Swapping residues in a minibinder against polyketide cyclase/dehydrase

Target, polyketide cyclase/dehydrase: MAYTLAPTDESFLEAAPKRFQETFAIPRPAADVWAELTADNTLSWCRALGGQGATWTSPRPFGVGTTRKVKVLRGLLALDERYIVWEEGRRKAFVGVRSNLPLLKRVAEDYLVEPDGESACRFTWTVGVEPTAVGRPGSPLNAAIFASLFKDTRRHYGIG

Starting binder: MKRLKRIFELIEELFDLDDDIDEEDSKEIANFLTRIHNKYEAGEFTEKDVEDFEAKVKKILKKR

Co-folded model of the target and the binder:
């Protein structure tokens, strides 16, 4: 049974009660990193999301209104996502829309890619979450999930 | 909320050990969690539910 998350906008990324953020200094052009973040197999390097990574659930071209699904532990935890910000080649942000468990009231993520010369870039991944009352004791699990995503991203780009 | 905290700790154990849970086990755990949530909302969530969930998680962990 699907649980619908509360309505959220991009201001939530600053206001969220729990925030996770990392900036990756990547020795690859911004365009290459953006291509991987928008590829069919995006985030396939994150073990927490399985070998398939995130799954796009709306057709190309991508932009505001694009939808995506992620699954943790082979679907034990699942989230339907909708993009609300899309600046091609530079920035995209989504909000969580539905989940299989009533653990999150709101969730949003922002992906920002900024050139650092022609052969490098900085990728800043920002996550904001607000748990439901039932989900509040799961705050360490949320932290572990995002730490895993960030760790595997560092490993994927060879930066630690 | 000790009982709920223990449920999340057990899910963390599944997550911490790796991403190798098979799809059928994942579905069973998700179904179990839905039943726990329903019992919690009804005021029927007990220590027995935690023990049953823990037994299920530990069986899955032994496969890995």
């Amino acid at each position: 049974m699907a649980y619908t998350l509360a309505p959220t906008d991009e201001s939530f990324l600053e206001a969220a009660p729990k925030r996770f953020q990392e900036t990756f200094a990547i020795p690859r052009p911004a365009a290459d990193v953006w291509a991987e973040l928008t590829a069919d197999n995006t985030l396939s390097w994150c073990r927490a999301l399985g070998g398939q990574g995130a799954t796009w659930t709306s057709p190309r071209p991508f932009g505001v209104g694009t939808t995506r699904k992620v699954k943790v532990l082979r679907g034990l935890l699942a989230l339907d996502e909708r993009y609300i910000v899309w600046e091609e080649g530079r920035r995209k942000a989504f909000v969580g829309v539905r989940s299989n468990l009533p653990l999150l009231k709101r969730v949003a993520e922002d992906y920002l890619v900024e050139p650092d010369g022609e052969s490098a870039c900085r990728f800043t991944w920002t996550v904001g979450v607000e748990p439901t009352a039932v989900g509040r004791p799961g705050s360490p699990l949320n932290a572990a999930i995002f730490a895993s995503l960030f760790k595997d991203t560092r490993r994927h780009y060879g930066i630690g | 909320m000790k009982r709920l905290k223990r449920i999340f700790e057990l899910i963390e154990e599944l997550f911490d050990l790796d991403d190798d849970i098979d799809e059928e086990d994942s579905k069973e755990i998700a179904n179990f969690l839905t039943r726990i949530h329903n019992k919690y909302e009804a005021g029927e969530f007990t220590e027995k539910d935690v023990e049953d969930f823990e037994a299920k998680v530990k069986k899955i962990l032994k496969k890995r």

The structures and binding effects described here all come from prediction, and none has been measured.

1. Mutant E12->D shortens a glutamate on the binder's first helix that rests against target P140 and L141. Predicted binding is greatly diminished. The aspartate keeps L141 but misses P140, and binder S26 loses its hydrogen bond to the backbone of target R74. The shorter side chain probably offers these nonpolar residues less carbon while holding its charge closer to the helix. The starting design remains the baseline.

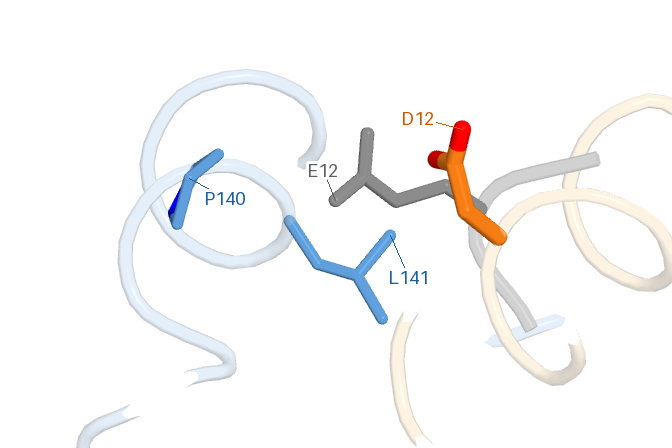
E12->D beside target P140 and L141, with the old side chain in gray, the new one in orange and target residues in blue. The close-ups each come from a single predicted structure, whose polar contacts are dashed; the text follows the consensus of the predictions, so the two can differ.

2. E12->D + I21->V repeats that swap and trims a loop isoleucine lying against target L73 and R74. The binder likely ranks below the baseline. D12 only grazes target L141, while V21 trades its packing for a backbone hydrogen bond to R74. Binder F15 loses target V72, and binder S26 loses its bonds to target R74 and L76. The decline is milder than with E12->D alone, so valine may partly compensate in this background.

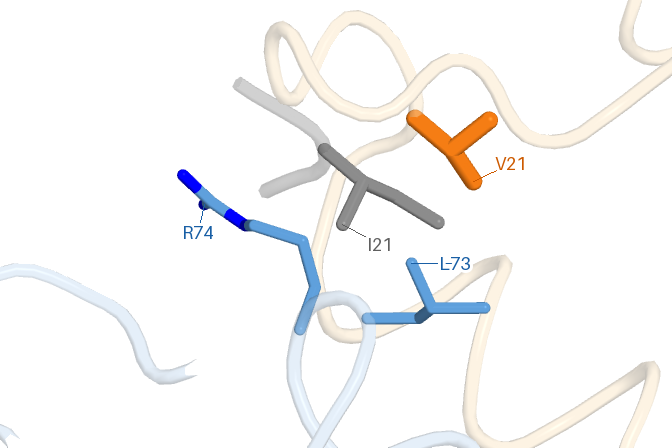
I21->V next to target L73 and R74.

3. The swap E23->D falls on the binder's second helix, where the glutamate just brushes target R74. The predicted outcome for binding is a steep decline. The model cannot place this mutant reliably on the target, and so light an original contact doesn't explain why.

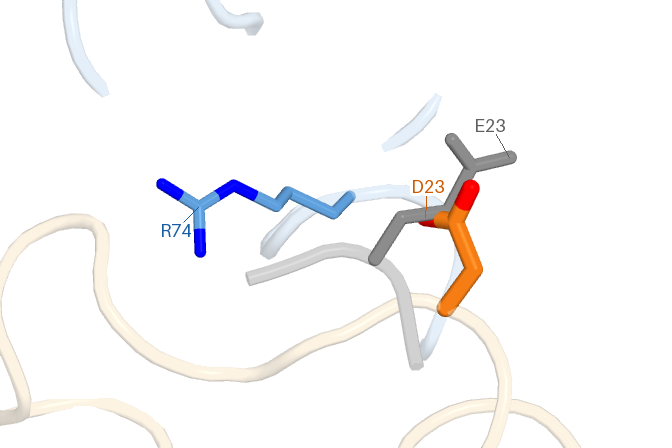
E23->D near target R74.

4. F8->M + E41->D replaces a first-helix ring that covers target L103, G135, P137 and G138, plus a second-helix glutamate that skims target V134. Per the model, the pair probably lowers affinity. M8 keeps G135, P137 and G138 but misses L103, and D41 has no lasting contact. The binder shifts, picking up target P102, T132 and A133, while its I11, E12 and F15 each lose a partner. A flexible methionine may fill this patch less well than a flat ring, though neither swap is tested alone.

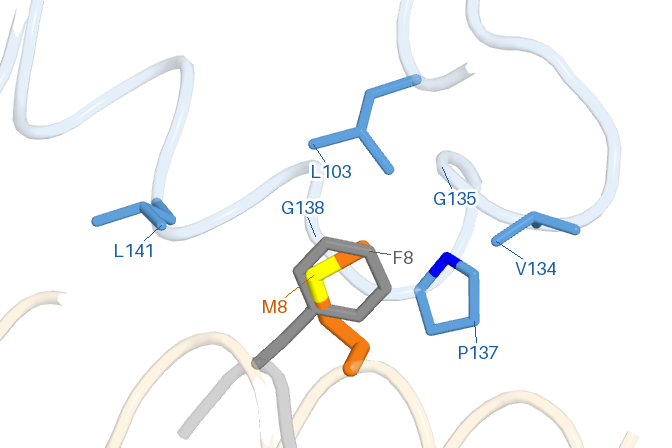
F8->M among target L103, V134, G135, P137, G138 and L141.

5. L4->E + F15->H alters two nonpolar residues on the first helix. Binder L4 leans on target V134, and F15 sits among target A48, V72, L73, L141, A144, I145 and S148. The pair is expected to lower affinity sharply. No dependable bound arrangement emerges. Both swaps put polar groups against largely greasy surfaces, where shedding water brings little in return, so either could be responsible.

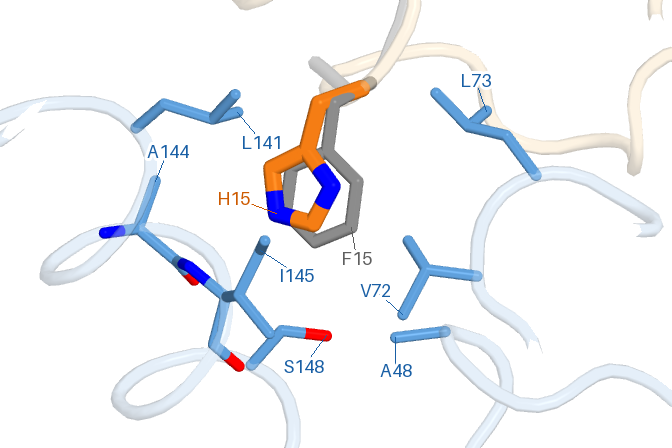
F15->H, laid onto the earlier design's pose, with target A48, V72, L73, L141, A144, I145 and S148.

6. A30->E concerns a second-helix alanine in light contact with target L76, N100 and L101. Introduced into this binder, it is a major predicted setback for binding. Again the model finds no convincing placement. My inference is that the alanine sits where the helix runs close to the target, leaving little room for a long, charged side chain.

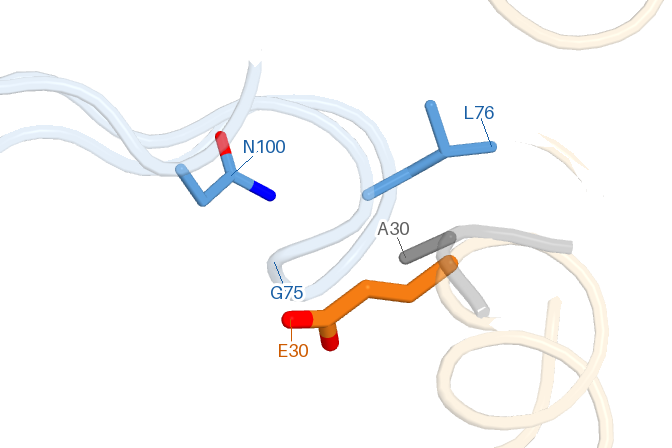
A30->E, laid onto the earlier design's pose, with target G75, L76 and N100.

7. Mutant M1->H + E12->L changes the binder's first residue, which grazes target P137, and the glutamate against target P140 and L141. Predicted binding is enhanced. H1 touches P137 as lightly as methionine does, and L12 sits against L141, without P140. Pairing leucine with leucine, with no charge to accommodate, is the plausible gain, but the swaps aren't separated. Both carry forward as the new baseline.

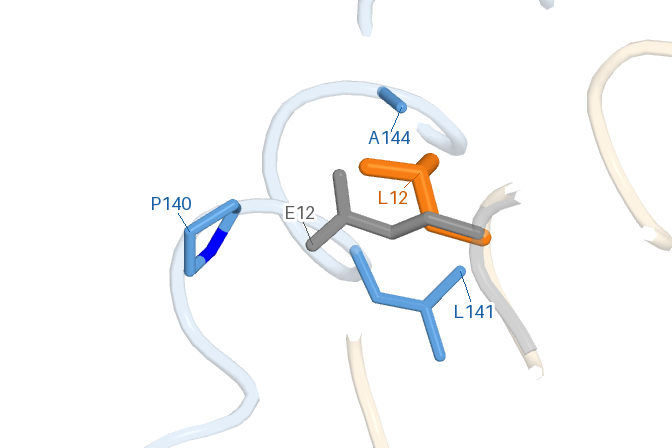
E12->L beside target P140, L141 and A144.

8. E23->R + A30->R puts arginines at two second-helix positions, one brushing target R74 and the other target L76, N100 and L101. With these, the binder likely ranks far below the baseline. R23 brings its positive charge close to that of R74. R30 hydrogen-bonds to the backbone of target G75 and lies along N100 and L101. Repulsion at 23, bulk at 30 or both could outweigh those added contacts.

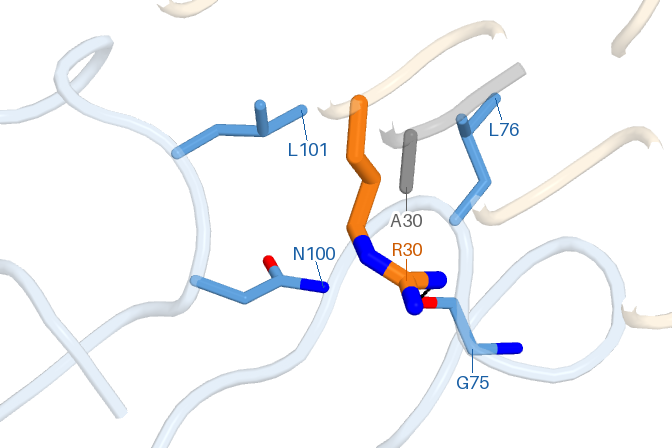
A30->R with target G75, L76, N100 and L101.

9. Two changes are made to the binder: F15->Y + A30->L. The phenylalanine now nestles among target A48, V72, L141, A144, I145 and S148, and the alanine skims target L76, N100 and L101. The predicted outcome is a large decline in binding. Y15 reaches only A48 and target L73, and L30 presses on L76. Binder I21 loses L73, and binder S26 loses its bonds to target L73 and R74. The pocket may not accept a hydroxyl, and every larger residue tried at 30 appears in a much poorer mutant, which suggests crowding.

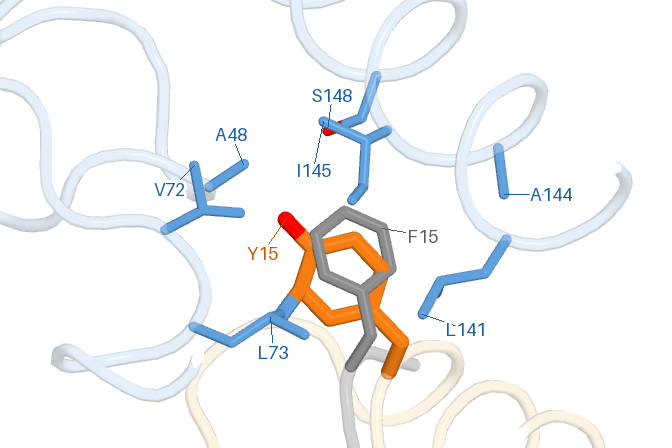
F15->Y with target A48, V72, L73, L141, A144, I145 and S148.

10. F8->A + I21->V removes the ring spanning target L103, V134, G135, P137 and G138, and shortens the isoleucine that contacts target L73 and R74 and bonds to the R74 backbone. Per the model, this probably lowers affinity a great deal. The mutant has no trustworthy docked position. Alanine cannot cover the ring's patch, which makes it my main suspect, although the valine may contribute.

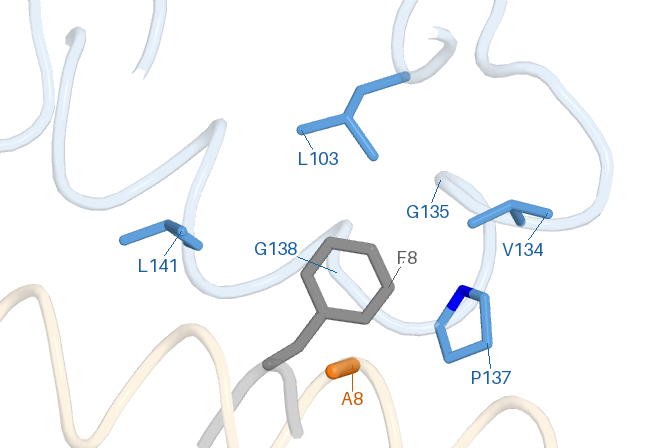
F8->A among target L103, V134, G135, P137, G138 and L141.

11. L14->I + D22->Q changes a first-helix leucine against target L73 and a loop aspartate at the fringe of target R74. The pair is expected to lower affinity. I14 still meets L73, and Q22 makes no steady contact. Binder D20 gains a salt bridge to R74, and binder S26 settles against target L76. These contacts don't explain the drop, though isoleucine's weaker preference for helices or the lost charge near R74 might.

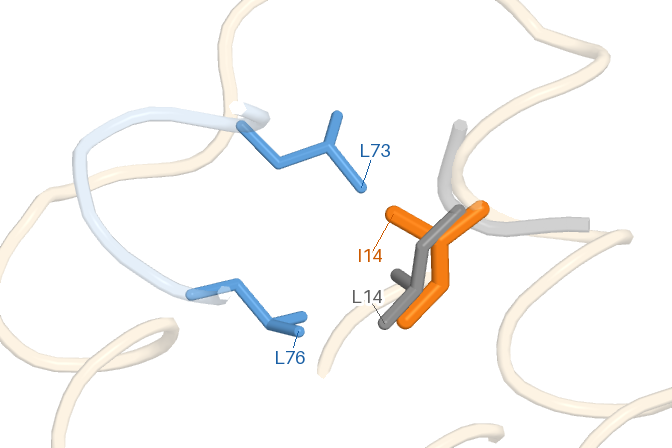
L14->I beside target L73 and L76.

12. I21->Q + L33->F replaces the loop isoleucine at target L73 and R74 and a second-helix leucine resting on target L101. In this binder, the pair is a predicted setback. Q21 retains the isoleucine's contacts, backbone bond included, and F33 extends to target L103 and V134. Binder L17 gains target L73 and A144, but binder F15 leaves target A48, V72 and L141 and picks up L76. The new contacts seem to come at the cost of unseating F15, with no telling which swap does it.

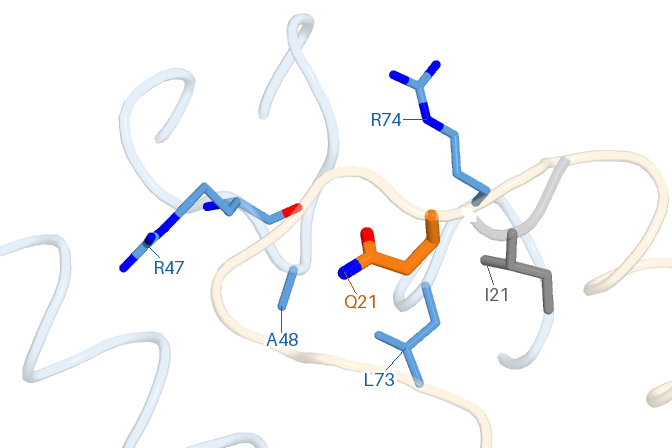
I21->Q, with the old binder laid onto the new pose, near target R47, A48, L73 and R74.

13. Mutant D18->V replaces an aspartate in the binder's loop that has no consistent target contact. Predicted binding is enhanced. The valine lightly touches target L73, and binder D20 forms a salt bridge with target R74. That bridge also appears in the weaker mutant 11, so it is hardly a full explanation. Removing a charge near L73, or thinning a run of acidic residues, may help the loop settle. V18 joins H1 and L12 in the baseline.

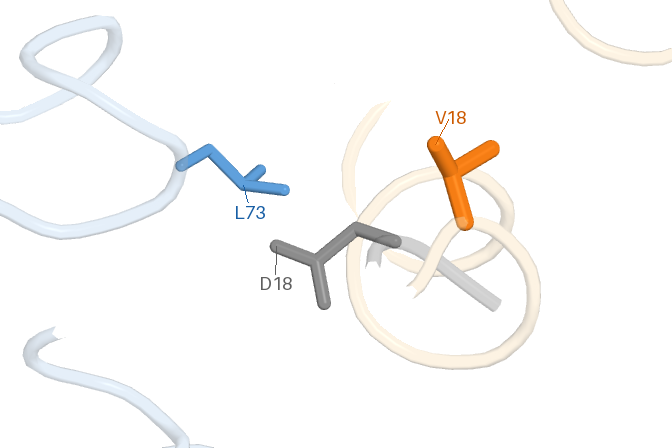
D18->V near target L73.

14. S26->G strips a second-helix serine that hydrogen-bonds to the backbone of target L73, R74 and L76 and also nestles against R74. With it, the binder likely ranks far below the baseline. Glycine merely skims L73 and L76. Binder F15 gains L73, while binder H37 loses target V134. The small hydroxyl appears to fasten this target loop through its backbone, a job glycine cannot do, and glycine may also loosen the helix.

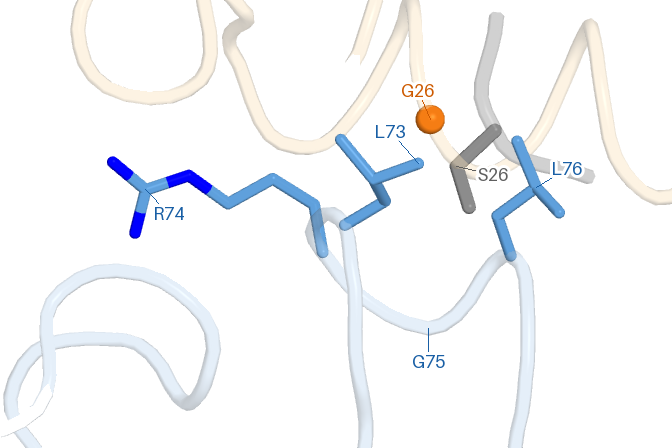
S26->G against target L73, R74, G75 and L76.

15. The swap I21->L changes only the branching of the loop residue against target L73 and R74. The predicted outcome for binding is a steep decline. Leucine keeps L73 but lets go of R74. Binder F15 gains L73 and binder A30 gains target L76, while binder H37 loses target V134. Shape seems to matter at this position, since an equally hydrophobic residue of the same size is no substitute.

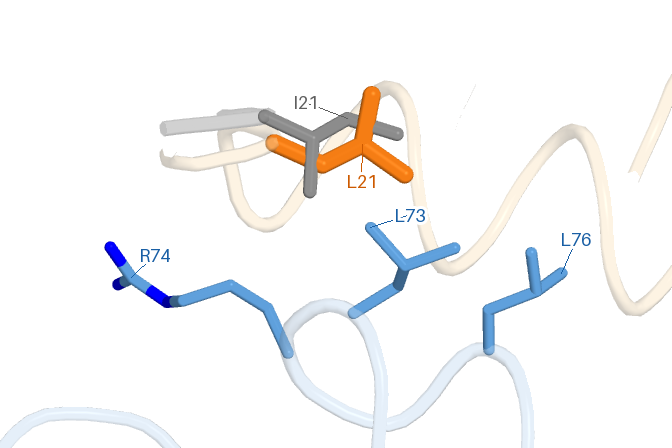
I21->L with target L73, R74 and L76.

16. F15->H now comes alone, replacing the ring held by target A48, V72, L141, A144, I145 and S148. Per the model, it probably lowers affinity severely. Histidine meets only A144, I145 and target L73. Binder V18 moves onto L73, but binder I21 loses L73 and R74, and the bridge from binder D20 breaks. A smaller, polar ring presumably suits this pocket poorly, and this swap could have sufficed for the drop in mutant 5.

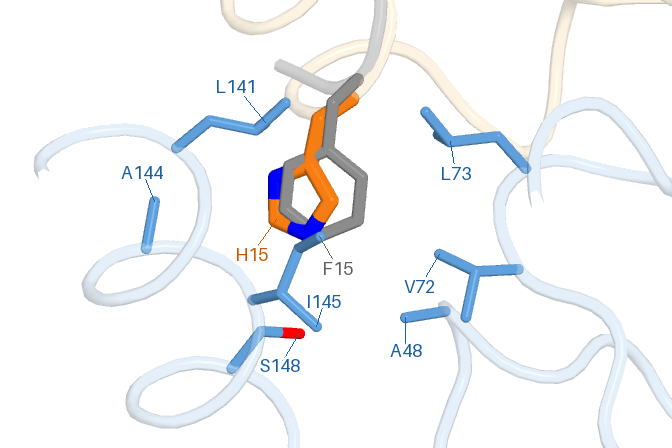
F15->H with target A48, V72, L73, L141, A144, I145 and S148.

17. L12->V shortens the binder leucine that rests on target L141, and it is expected to lower affinity. Valine still touches L141, but that residue now meets binder F8 and no longer F15. Taken with the aspartate result, this suggests that position 12 needs reach as well as nonpolar surface. Valine is also less comfortable in a helix.

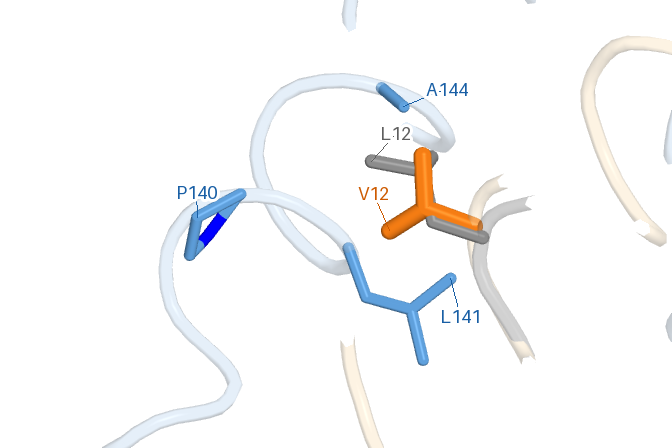
L12->V beside target P140, L141 and A144.

18. T34->V replaces a second-helix threonine that lightly touches target Y3, N100 and L101. Introduced into this binder, it is predicted to be roughly neutral for binding. The similarly shaped valine keeps those light contacts, so the hydroxyl seems dispensable. Binder D20 and S26 lose their links to target R74, perhaps offset as binder F15, V18 and S26 gain target L73, R47 and L76, respectively. The baseline keeps T34.

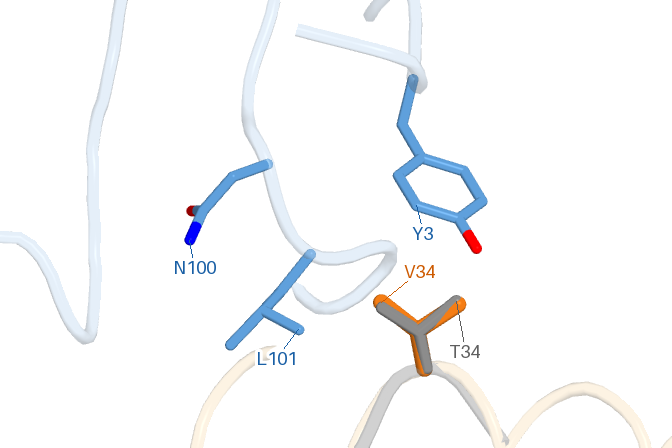
T34->V near target Y3, N100 and L101.

The best design overall is mutant 13, carrying M1->H + E12->L + D18->V. It is predicted to bind far better than the start, with a confidently modelled interface.

Final binder: HKRLKRIFELILELFDLVDDIDEEDSKEIANFLTRIHNKYEAGEFTEKDVEDFEAKVKKILKKR

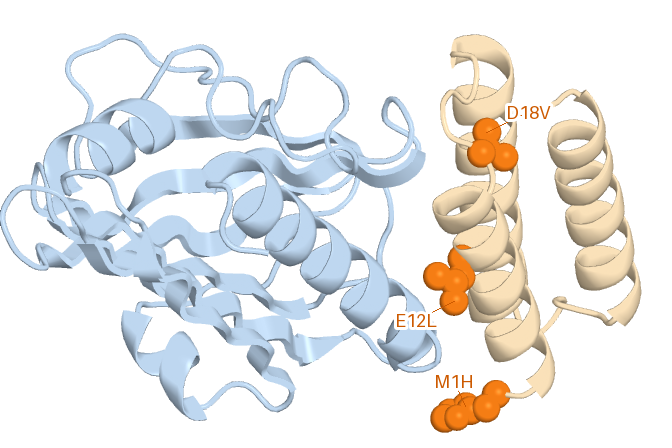
The whole final complex, with the target in pale blue, the binder in pale orange and side chains that differ from the start as orange spheres.

For this target, the predictions favor a nonpolar face on the binder's first helix. F15 fills the pocket around target A48, V72, L141, A144, I145 and S148, and F8 covers target L103, V134, G135, P137 and G138. Both look best left as phenylalanine. Binder I11 and L12 meet target L141, with leucine preferred over valine at 12. Binder L4, H37 and Y40 gather around target V134, while binder I29 and L33 rest on target L76 and L101, though these are little tested.

At the target's L73 to L76 stretch, the predictions favor isoleucine at binder position 21, serine at 26 for backbone hydrogen bonds, and valine over aspartate at 18. Binder D19 and D20 form salt bridges with target R47 and R74, although the latter can go without a net predicted cost. Position 34 accepts threonine or valine. The changes to avoid are polar rings at 15, shorter side chains at 8 or 12, leucine at 21, glycine at 26, bulky residues at 30, and aspartate or probably arginine at 23.